# Designing a nanobody against the toxin Doc

The target is Doc from Acidimicrobiaceae, a member of a family of bacterial toxins, and the sequence used may cover only one domain.

Target sequence: MTRYIDLADFLIIAEAVLGIDAKVLARSVRIDLAESALYSPSSSFDGIEFYQGFALKAAVLVMHLVKNHPLPDGNKRSSYVCLREFVHRNNYTWKTGANDEIVSTMIKVASDDITLEELTKWISSRILPA

The binder is a nanobody of 124 residues. Numbering runs sequentially along each chain and follows no antibody scheme.

Starting nanobody: QVQLVESGGSLVQPGGSLRLSCAASGRTFSLLFMGWFRQAPGKEREFVAAIDWMLGTTNYADSAKGRFTLSRDNTKNTVYLQMNSLKPDDTAVYYCAAGQGSGDVSRAERYDYWGQGTQVTVSS

The two are predicted to dock like this:
């Protein structure tokens, strides 16, 4: 059973990334945009998962978080930390590669220069069973 | 803060094709899913198809698979339902719906915004 990132998890991560007090952050975050992104990977229809496969779910999470822009700043960094946490809580290990590749990939998500399929493959290549 | 307007409903013969449109306006950047539902006289509203608004991924009810295609025009905030091989059983008012909710997107209560509906009639 997949263990998803919820709103409370996201706010803790965003607080750490931005260095902003939780009460201030709570008033600054577009809660509707954050929830939309965080819950999208668990979507279903007629009891069937809308997105099947762990790497695909992770890619969906990242794409929605980056593109929905729920935070005033730090959306790419917060999305990457969310990705790392999602990987780890689901019993995978994340293979940290070159920092510039990570940054480049997150920029491509933000600029629509990477497809869902391509991001899924990138994530799949960076996870190992724990 | 999202308005949806359906168009394209018509009378068509069995075996025919029809393309429905749903134009979205307003605060569309916050949407997660758009869906098509239909309601025949005396029946409950039933799910037809859904699309991830941002990513374009689609899924269909069993009754629609292989005959209907849901797509999005990235430039016009419009989704299309291409319906082929129409049957009398497809006769219904078709509704476009949109929402931010996750969960089971085949359930109408997951959608916050609805269009007025467009009548599709399949009859010889």
């Amino acid at each position: 059973m997949t263990r998803y990132i919820d709103l409370a998890d996201f706010l803790i991560i965003a607080e750490a990334v931005l260095g902003i007090d939780a009460k201030v952050l709570a008033r600054s975050v577009r809660i509707d945009l954050a929830e939309s992104a965080l819950y999208s990977p668990s979507s279903s229809f007629d009891g069937i998962e809308f997105y099947q496969g762990f790497a695909l779910k992770a890619a969906v999470l990242v794409m929605h978080l980056v593109k929905n822009h729920p935070l005033p700043d730090g959306n790419k960094r917060s999305s990457y930390v969310c990705l790392r946490e999602f990987v780890h809580r689901n019993n995978y290990t994340w293979k940290t590669g070159a920092n510039d590749e990570i940054v480049s990939t997150m920029i491509k998500v933000a600029s629509d220069d990477i497809t869902l399929e391509e991001l899924t493959k990138w994530i799949s290549s960076r996870i190992l069973p724990a | 803060q999202v308005q949806l307007v359906e168009s394209g409903g018509s009378l068509v013969q069995p075996g025919g094709s029809l393309r429905l449109s749903c134009a979205a306006s307003g605060r569309t950047f916050s949407l997660l899913f758009m869906g098509w539902f239909r309601q025949a006289p005396g029946k409950e509203r039933e799910f037809v198809a859904a699309i991830d608004w941002m990513l374009g991924t689609t899924n269909y009810a069993d009754s629609a698979k292989g005959r209907f295609t849901l797509s999005r025009d990235n430039t016009k905030n419009t989704v299309y339902l291409q319906m082929n091989s129409l049957k009398p059983d497809d006769t219904a008012v078709y509704y476009c719906a949109a929402g931010q909710g996750s969960g089971d997107v085949s359930r109408a209560e997951r959608y916050d915004y609805w269009g007025q509906g467009t009548q599709v009639t399949v009859s010889s």

The site on Doc combines helical residues (D32, L33, S36, Y39, S40, V60, M63, H64, K67, N68 and L116) with loop residues (S43, S44, F45, D46, F50 and Y51). Every structure here, and every gain or loss, is a computed estimate and not a measurement. Each variant carries one substitution and is compared with its parent, the best design so far.

## CDR3 and the start of CDR1

What does G103H, in CDR3, do to the starting design?

The modelled interaction gets much weaker. The nanobody's G103 forms a backbone-to-backbone hydrogen bond with Doc's S44, whereas the histidine variant has no reliable predicted binding position. Glycine lets backbones approach closely and adopt unusual angles, so a bulky ring probably disrupts this pairing.

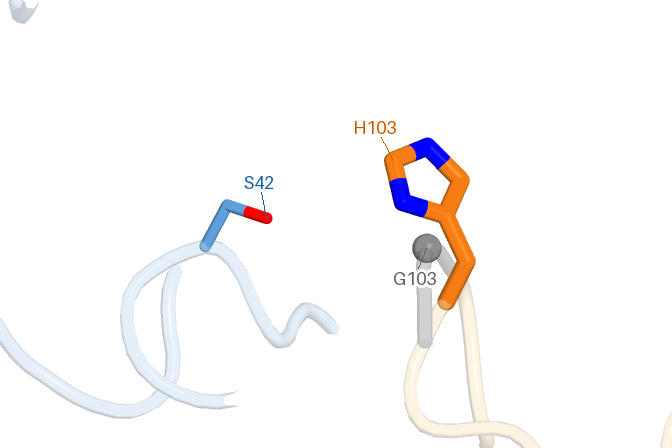
G103H near Doc's S42, with the old residue in gray, the new side chain in orange and target residues in blue. Here and below, any dashes link polar atoms that lie close in one sampled model; some don't hold up in repeat predictions, and the text doesn't count them.

How does R27P fare in CDR1?

It ranks lower than the parent. R27 lies near Doc's R30, another positive charge, while proline makes no lasting contact with the target. Elsewhere, the nanobody's L32 gains contact with Doc's S36 and H64, and its Q100 backbone bonds to S36. These apparently favorable changes do not explain the loss; proline may constrain the loop unhelpfully.

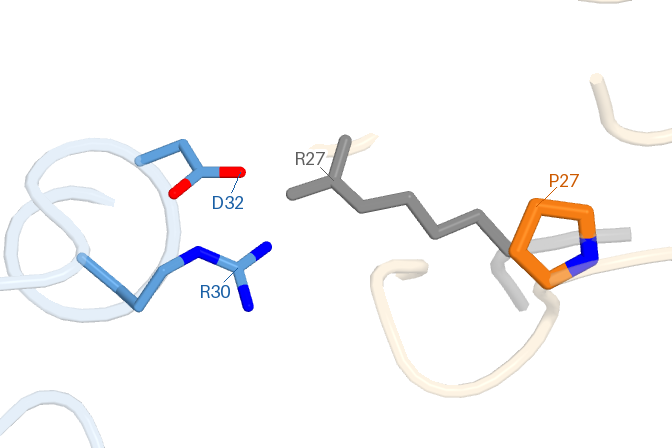
R27P with Doc's R30 and D32.

What comes of S102A in CDR3?

This substitution is predicted to be helpful, and it is carried forward. Serine and alanine both rest against Doc's Y39. The serine hydroxyl has no hydrogen bond to the target, so a plain methyl group may suit the aromatic neighbor better.

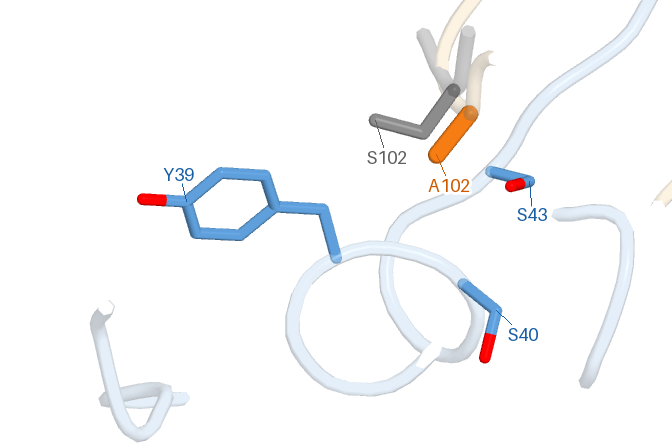
S102A with Doc's Y39, S40 and S43.

And R110K, further along CDR3?

The variant ranks higher and becomes the parent, now S102A/R110K. Neither arginine nor lysine keeps a contact with Doc, and the positive charge is preserved. Elsewhere, the nanobody's A50 comes against Doc's F50, while its D52 stops packing against Doc's Y51. The benefit is presumably indirect, and the contacts leave its cause unclear.

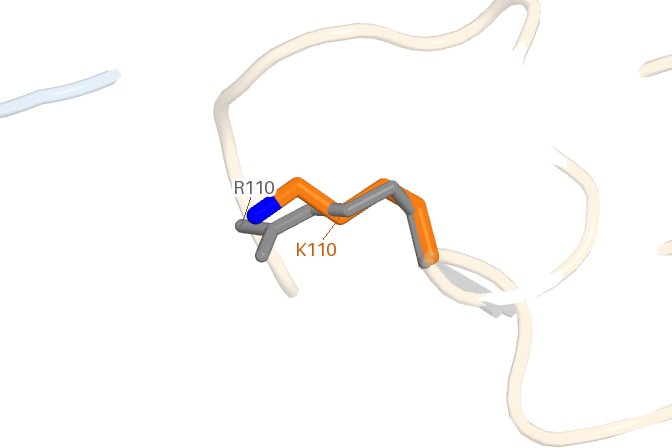
R110K, with no target residue near enough to be drawn.

## Where CDR1 and CDR2 meet Doc

What is the effect of F33L in CDR1?

It is expected to hurt badly. The parent's F33 nestles against Doc's S43, F50 and Y51, but with leucine the complex cannot be modelled with confidence. Leucine is still hydrophobic, which suggests that the size and flat shape of the ring matter beside these aromatic residues.

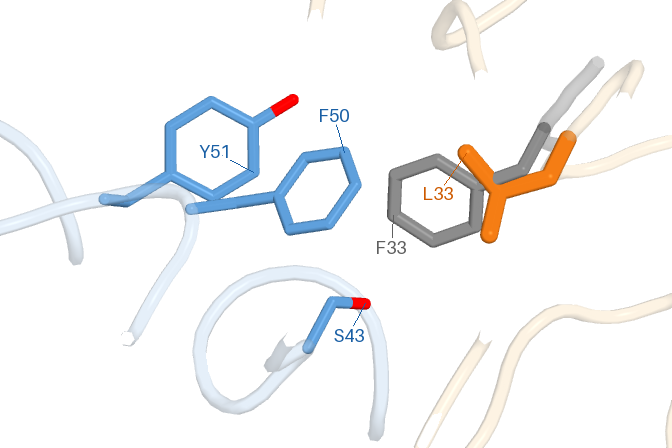
F33L with Doc's S43, F50 and Y51.

What about L32N, one position earlier?

This variant ranks far below the parent. L32 lies against Doc's S40 and H64, while asparagine only hydrogen-bonds to S40. The nanobody's Q100 and D104 gain bonds to the target backbone, and D104 meets Doc's F45. However, its F33, F47 and A50 lose their packing against Doc's Y51, F45 and F50, respectively. The new polar contacts seem a poor exchange for that nonpolar fit.

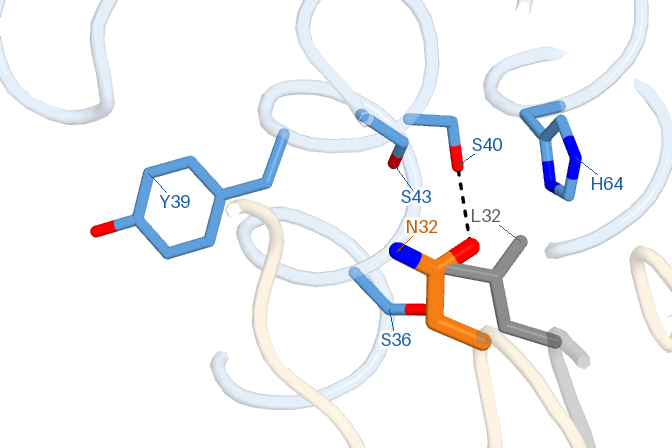
L32N with Doc's S36, Y39, S40, S43 and H64.

How does the design respond to M54L in CDR2?

The modelled interaction weakens sharply. Both side chains touch Doc's H64 and K67, so the local partners do not explain it. Further away, the nanobody's F33 loses Doc's Y51, A50 loses F50, and G103 loses its backbone bond to S43, although D104 and S106 gain contacts with Doc's D46. Branched leucine may fit less easily than flexible methionine and shift the whole binder.

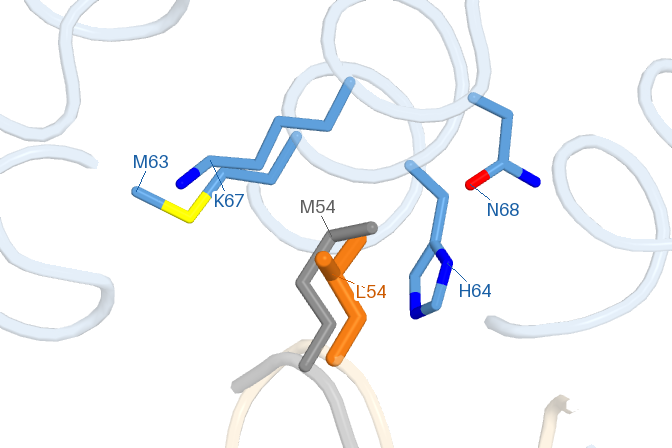
M54L with Doc's M63, H64, K67 and N68.

What happens with D52F, also in CDR2?

The substitution is predicted to be very harmful. D52 hydrogen-bonds to Doc's Y51 and H64, linking the loop and helical parts of the site. With phenylalanine, no dependable arrangement of the complex emerges. Its ring cannot replace those bonds and may be too large, even with aromatic neighbors.

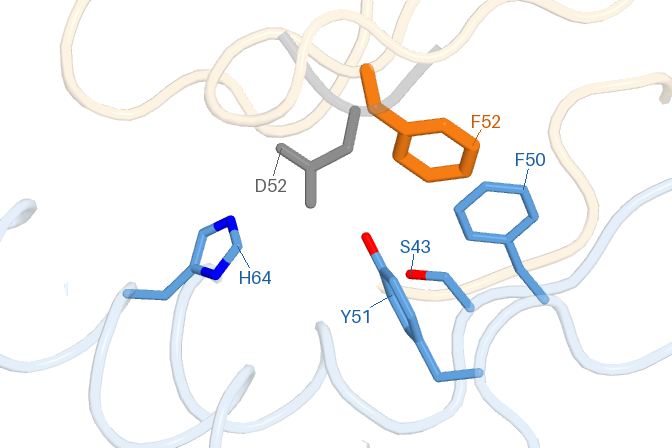
D52F with Doc's S43, F50, Y51 and H64.

## Doc's loop and the neighboring helices

Where does S106R, in CDR3, rank?

It ranks much lower. S106 sits against Doc's F45 and hydrogen-bonds to both the backbone and side chain of D46. Arginine could in principle pair with that aspartate, yet the variant cannot be placed confidently on Doc. A short hydroxyl side chain probably meets a geometry that a long, charged one cannot.

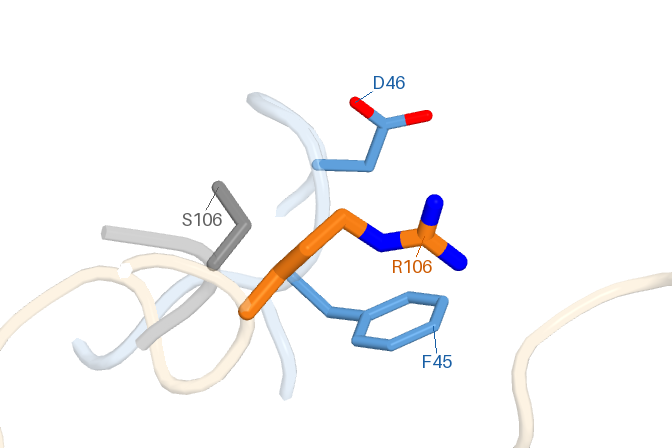
S106R with Doc's F45 and D46.

What does F33E do in CDR1?

It makes the modelled interaction far weaker. The phenylalanine's contacts with Doc's S43, F50 and Y51 give way to an uncertain docking. Glutamate removes the ring and would bring a charge into largely aromatic surroundings, where shedding its water is likely to be costly.

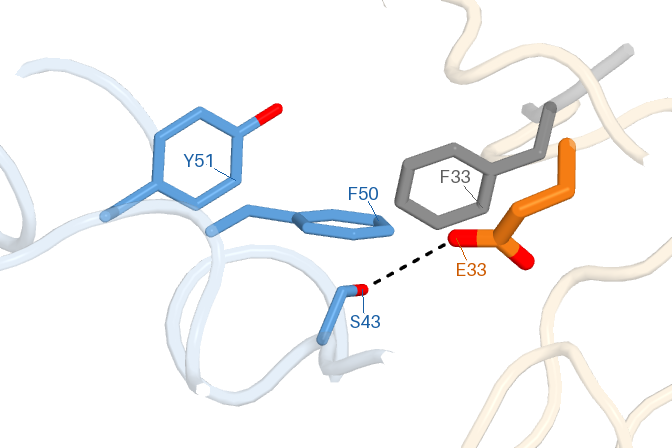
F33E with Doc's S43, F50 and Y51.

How does L55A in CDR2 turn out?

A large drop in rank follows. L55 fills a mostly hydrophobic patch formed by Doc's V60, M63, H64 and L116, and the alanine variant has no trustworthy bound model. A methyl group is probably too short to cover this surface.

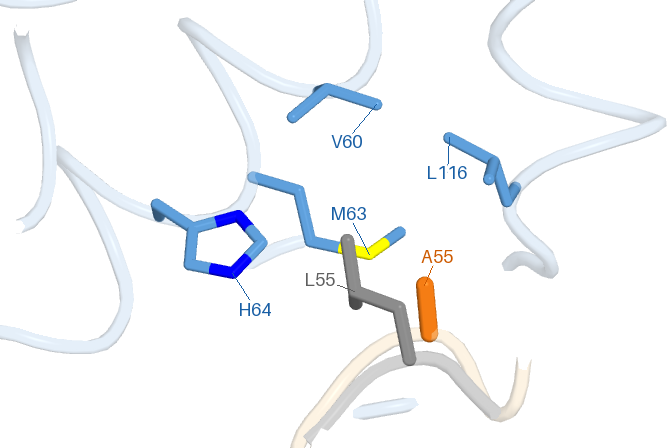
L55A with Doc's V60, M63, H64 and L116.

## Around Doc's F45, F50 and Y51

What follows from T57V in CDR2?

It is expected to help, and the parent becomes T57V/S102A/R110K. Threonine and valine both lie against Doc's F50 and Y51. Valine keeps nearly the same shape but has a methyl in place of a hydroxyl that made no bond to the target. That likely gives the rings a better nonpolar partner.

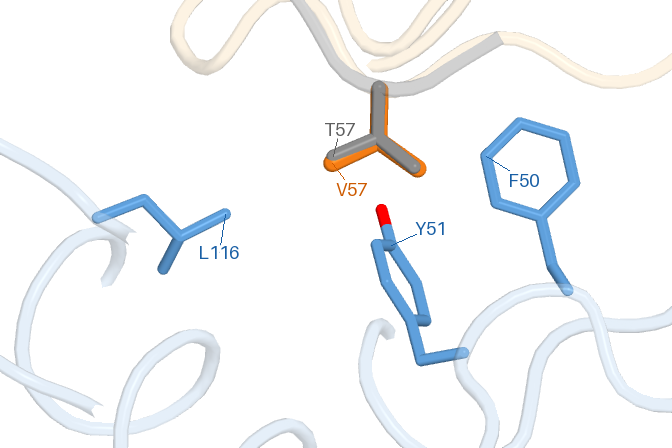
T57V with Doc's F50, Y51 and L116.

How does F33L fare in this new parent?

Once again it ranks far lower. F33 still meets Doc's S43, F50 and Y51, and leucine still leaves the binding position unresolved. The nearby valine does not appear to compensate for losing the ring.

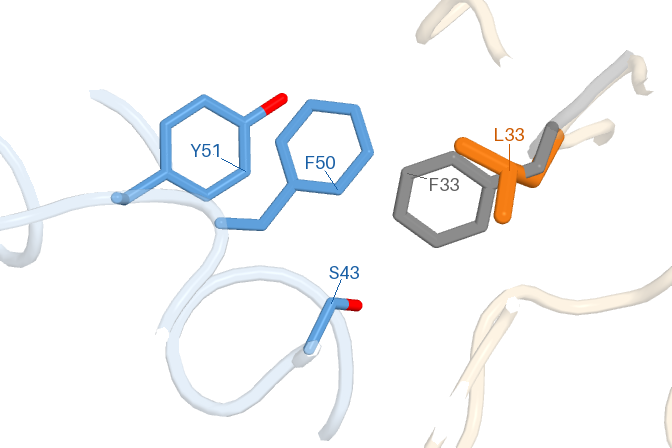
F33L with Doc's S43, F50 and Y51.

What does V57D bring to CDR2?

The predicted effect is strongly harmful. Valine covers Doc's F50 and Y51, whereas aspartate yields no convincing complex. Together with T57V, this suggests an order of preference beside these rings: nonpolar first, then neutral polar, with negative charge well behind.

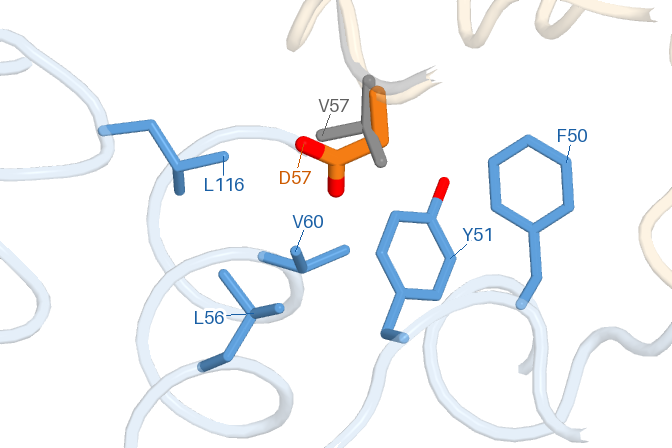
V57D, laid onto the earlier design's pose, with Doc's F50, Y51, L56, V60 and L116.

What is the result of S106M in CDR3?

The modelled interaction gets weaker, though less drastically than with arginine. Methionine touches Doc's F45 and D46 but loses serine's hydrogen bonds to D46. Doc's F45 also exchanges its contact with the nanobody's F47 for one with V105, and the nanobody's D62 comes near the like-charged D46. Both replacements point to the value of a small hydrogen-bonding residue here.

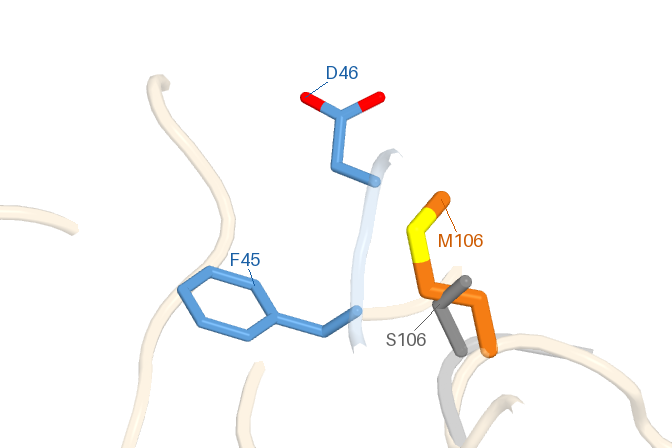
S106M with Doc's F45 and D46.

What about F33Y in CDR1?

This too is expected to hurt greatly. Tyrosine retains the ring that meets Doc's S43, F50 and Y51 in the parent, yet its complex cannot be predicted confidently. The added hydroxyl may lack room or a bonding partner. With leucine and glutamate also ranking far lower, the position appears to need a close match in both shape and polarity.

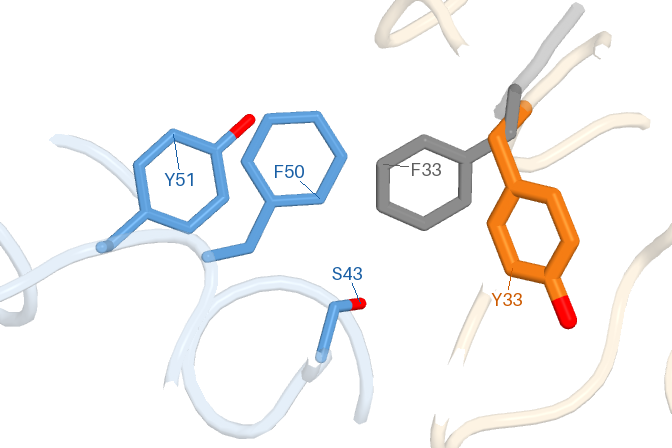
F33Y with Doc's S43, F50 and Y51.

## What Doc wants from a binder

The best design overall is T57V/S102A/R110K. It ranks far above the starting nanobody, and its interface is predicted with confidence.

Final nanobody: QVQLVESGGSLVQPGGSLRLSCAASGRTFSLLFMGWFRQAPGKEREFVAAIDWMLGVTNYADSAKGRFTLSRDNTKNTVYLQMNSLKPDDTAVYYCAAGQGAGDVSRAEKYDYWGQGTQVTVSS

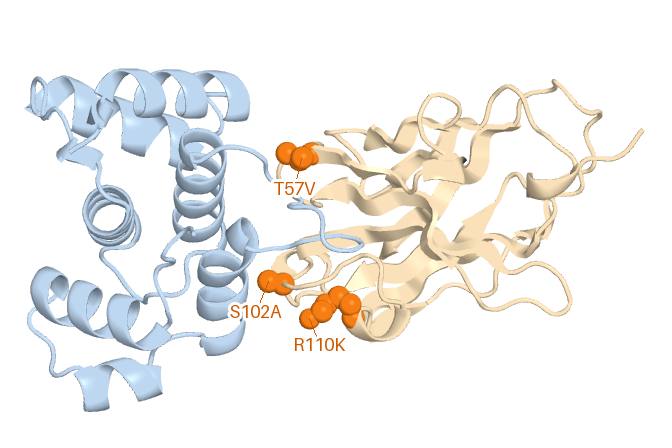
The whole final complex, with Doc in pale blue, the nanobody in pale orange and the side chains that differ from the start as orange spheres.

The predictions favor closely fitted nonpolar side chains against Doc's aromatic residues: phenylalanine at nanobody position 33 and valine at 57 for F50 and Y51, and alanine at 102 for Y39. Against the helices, they favor leucine at 32, flexible methionine at 54 and a full-length leucine at 55.

The favored polar residues are short and precisely placed, with the nanobody's D52 bonding to Doc's Y51 and H64, and its S106 to D46. Glycine at 103 suits the backbone pairing with Doc's S44. Away from direct contact, lysine is preferred to arginine at 110, for unclear reasons.

The models argue against negative charge at 33 or 57, added bulk at 52, 103 or 106, shortening 55, and proline at 27. Even mild changes at 33 and 54 are predicted to be costly. At the interface, the predicted gains come from replacing hydroxyls that make no bond to Doc with nonpolar side chains of similar or smaller size.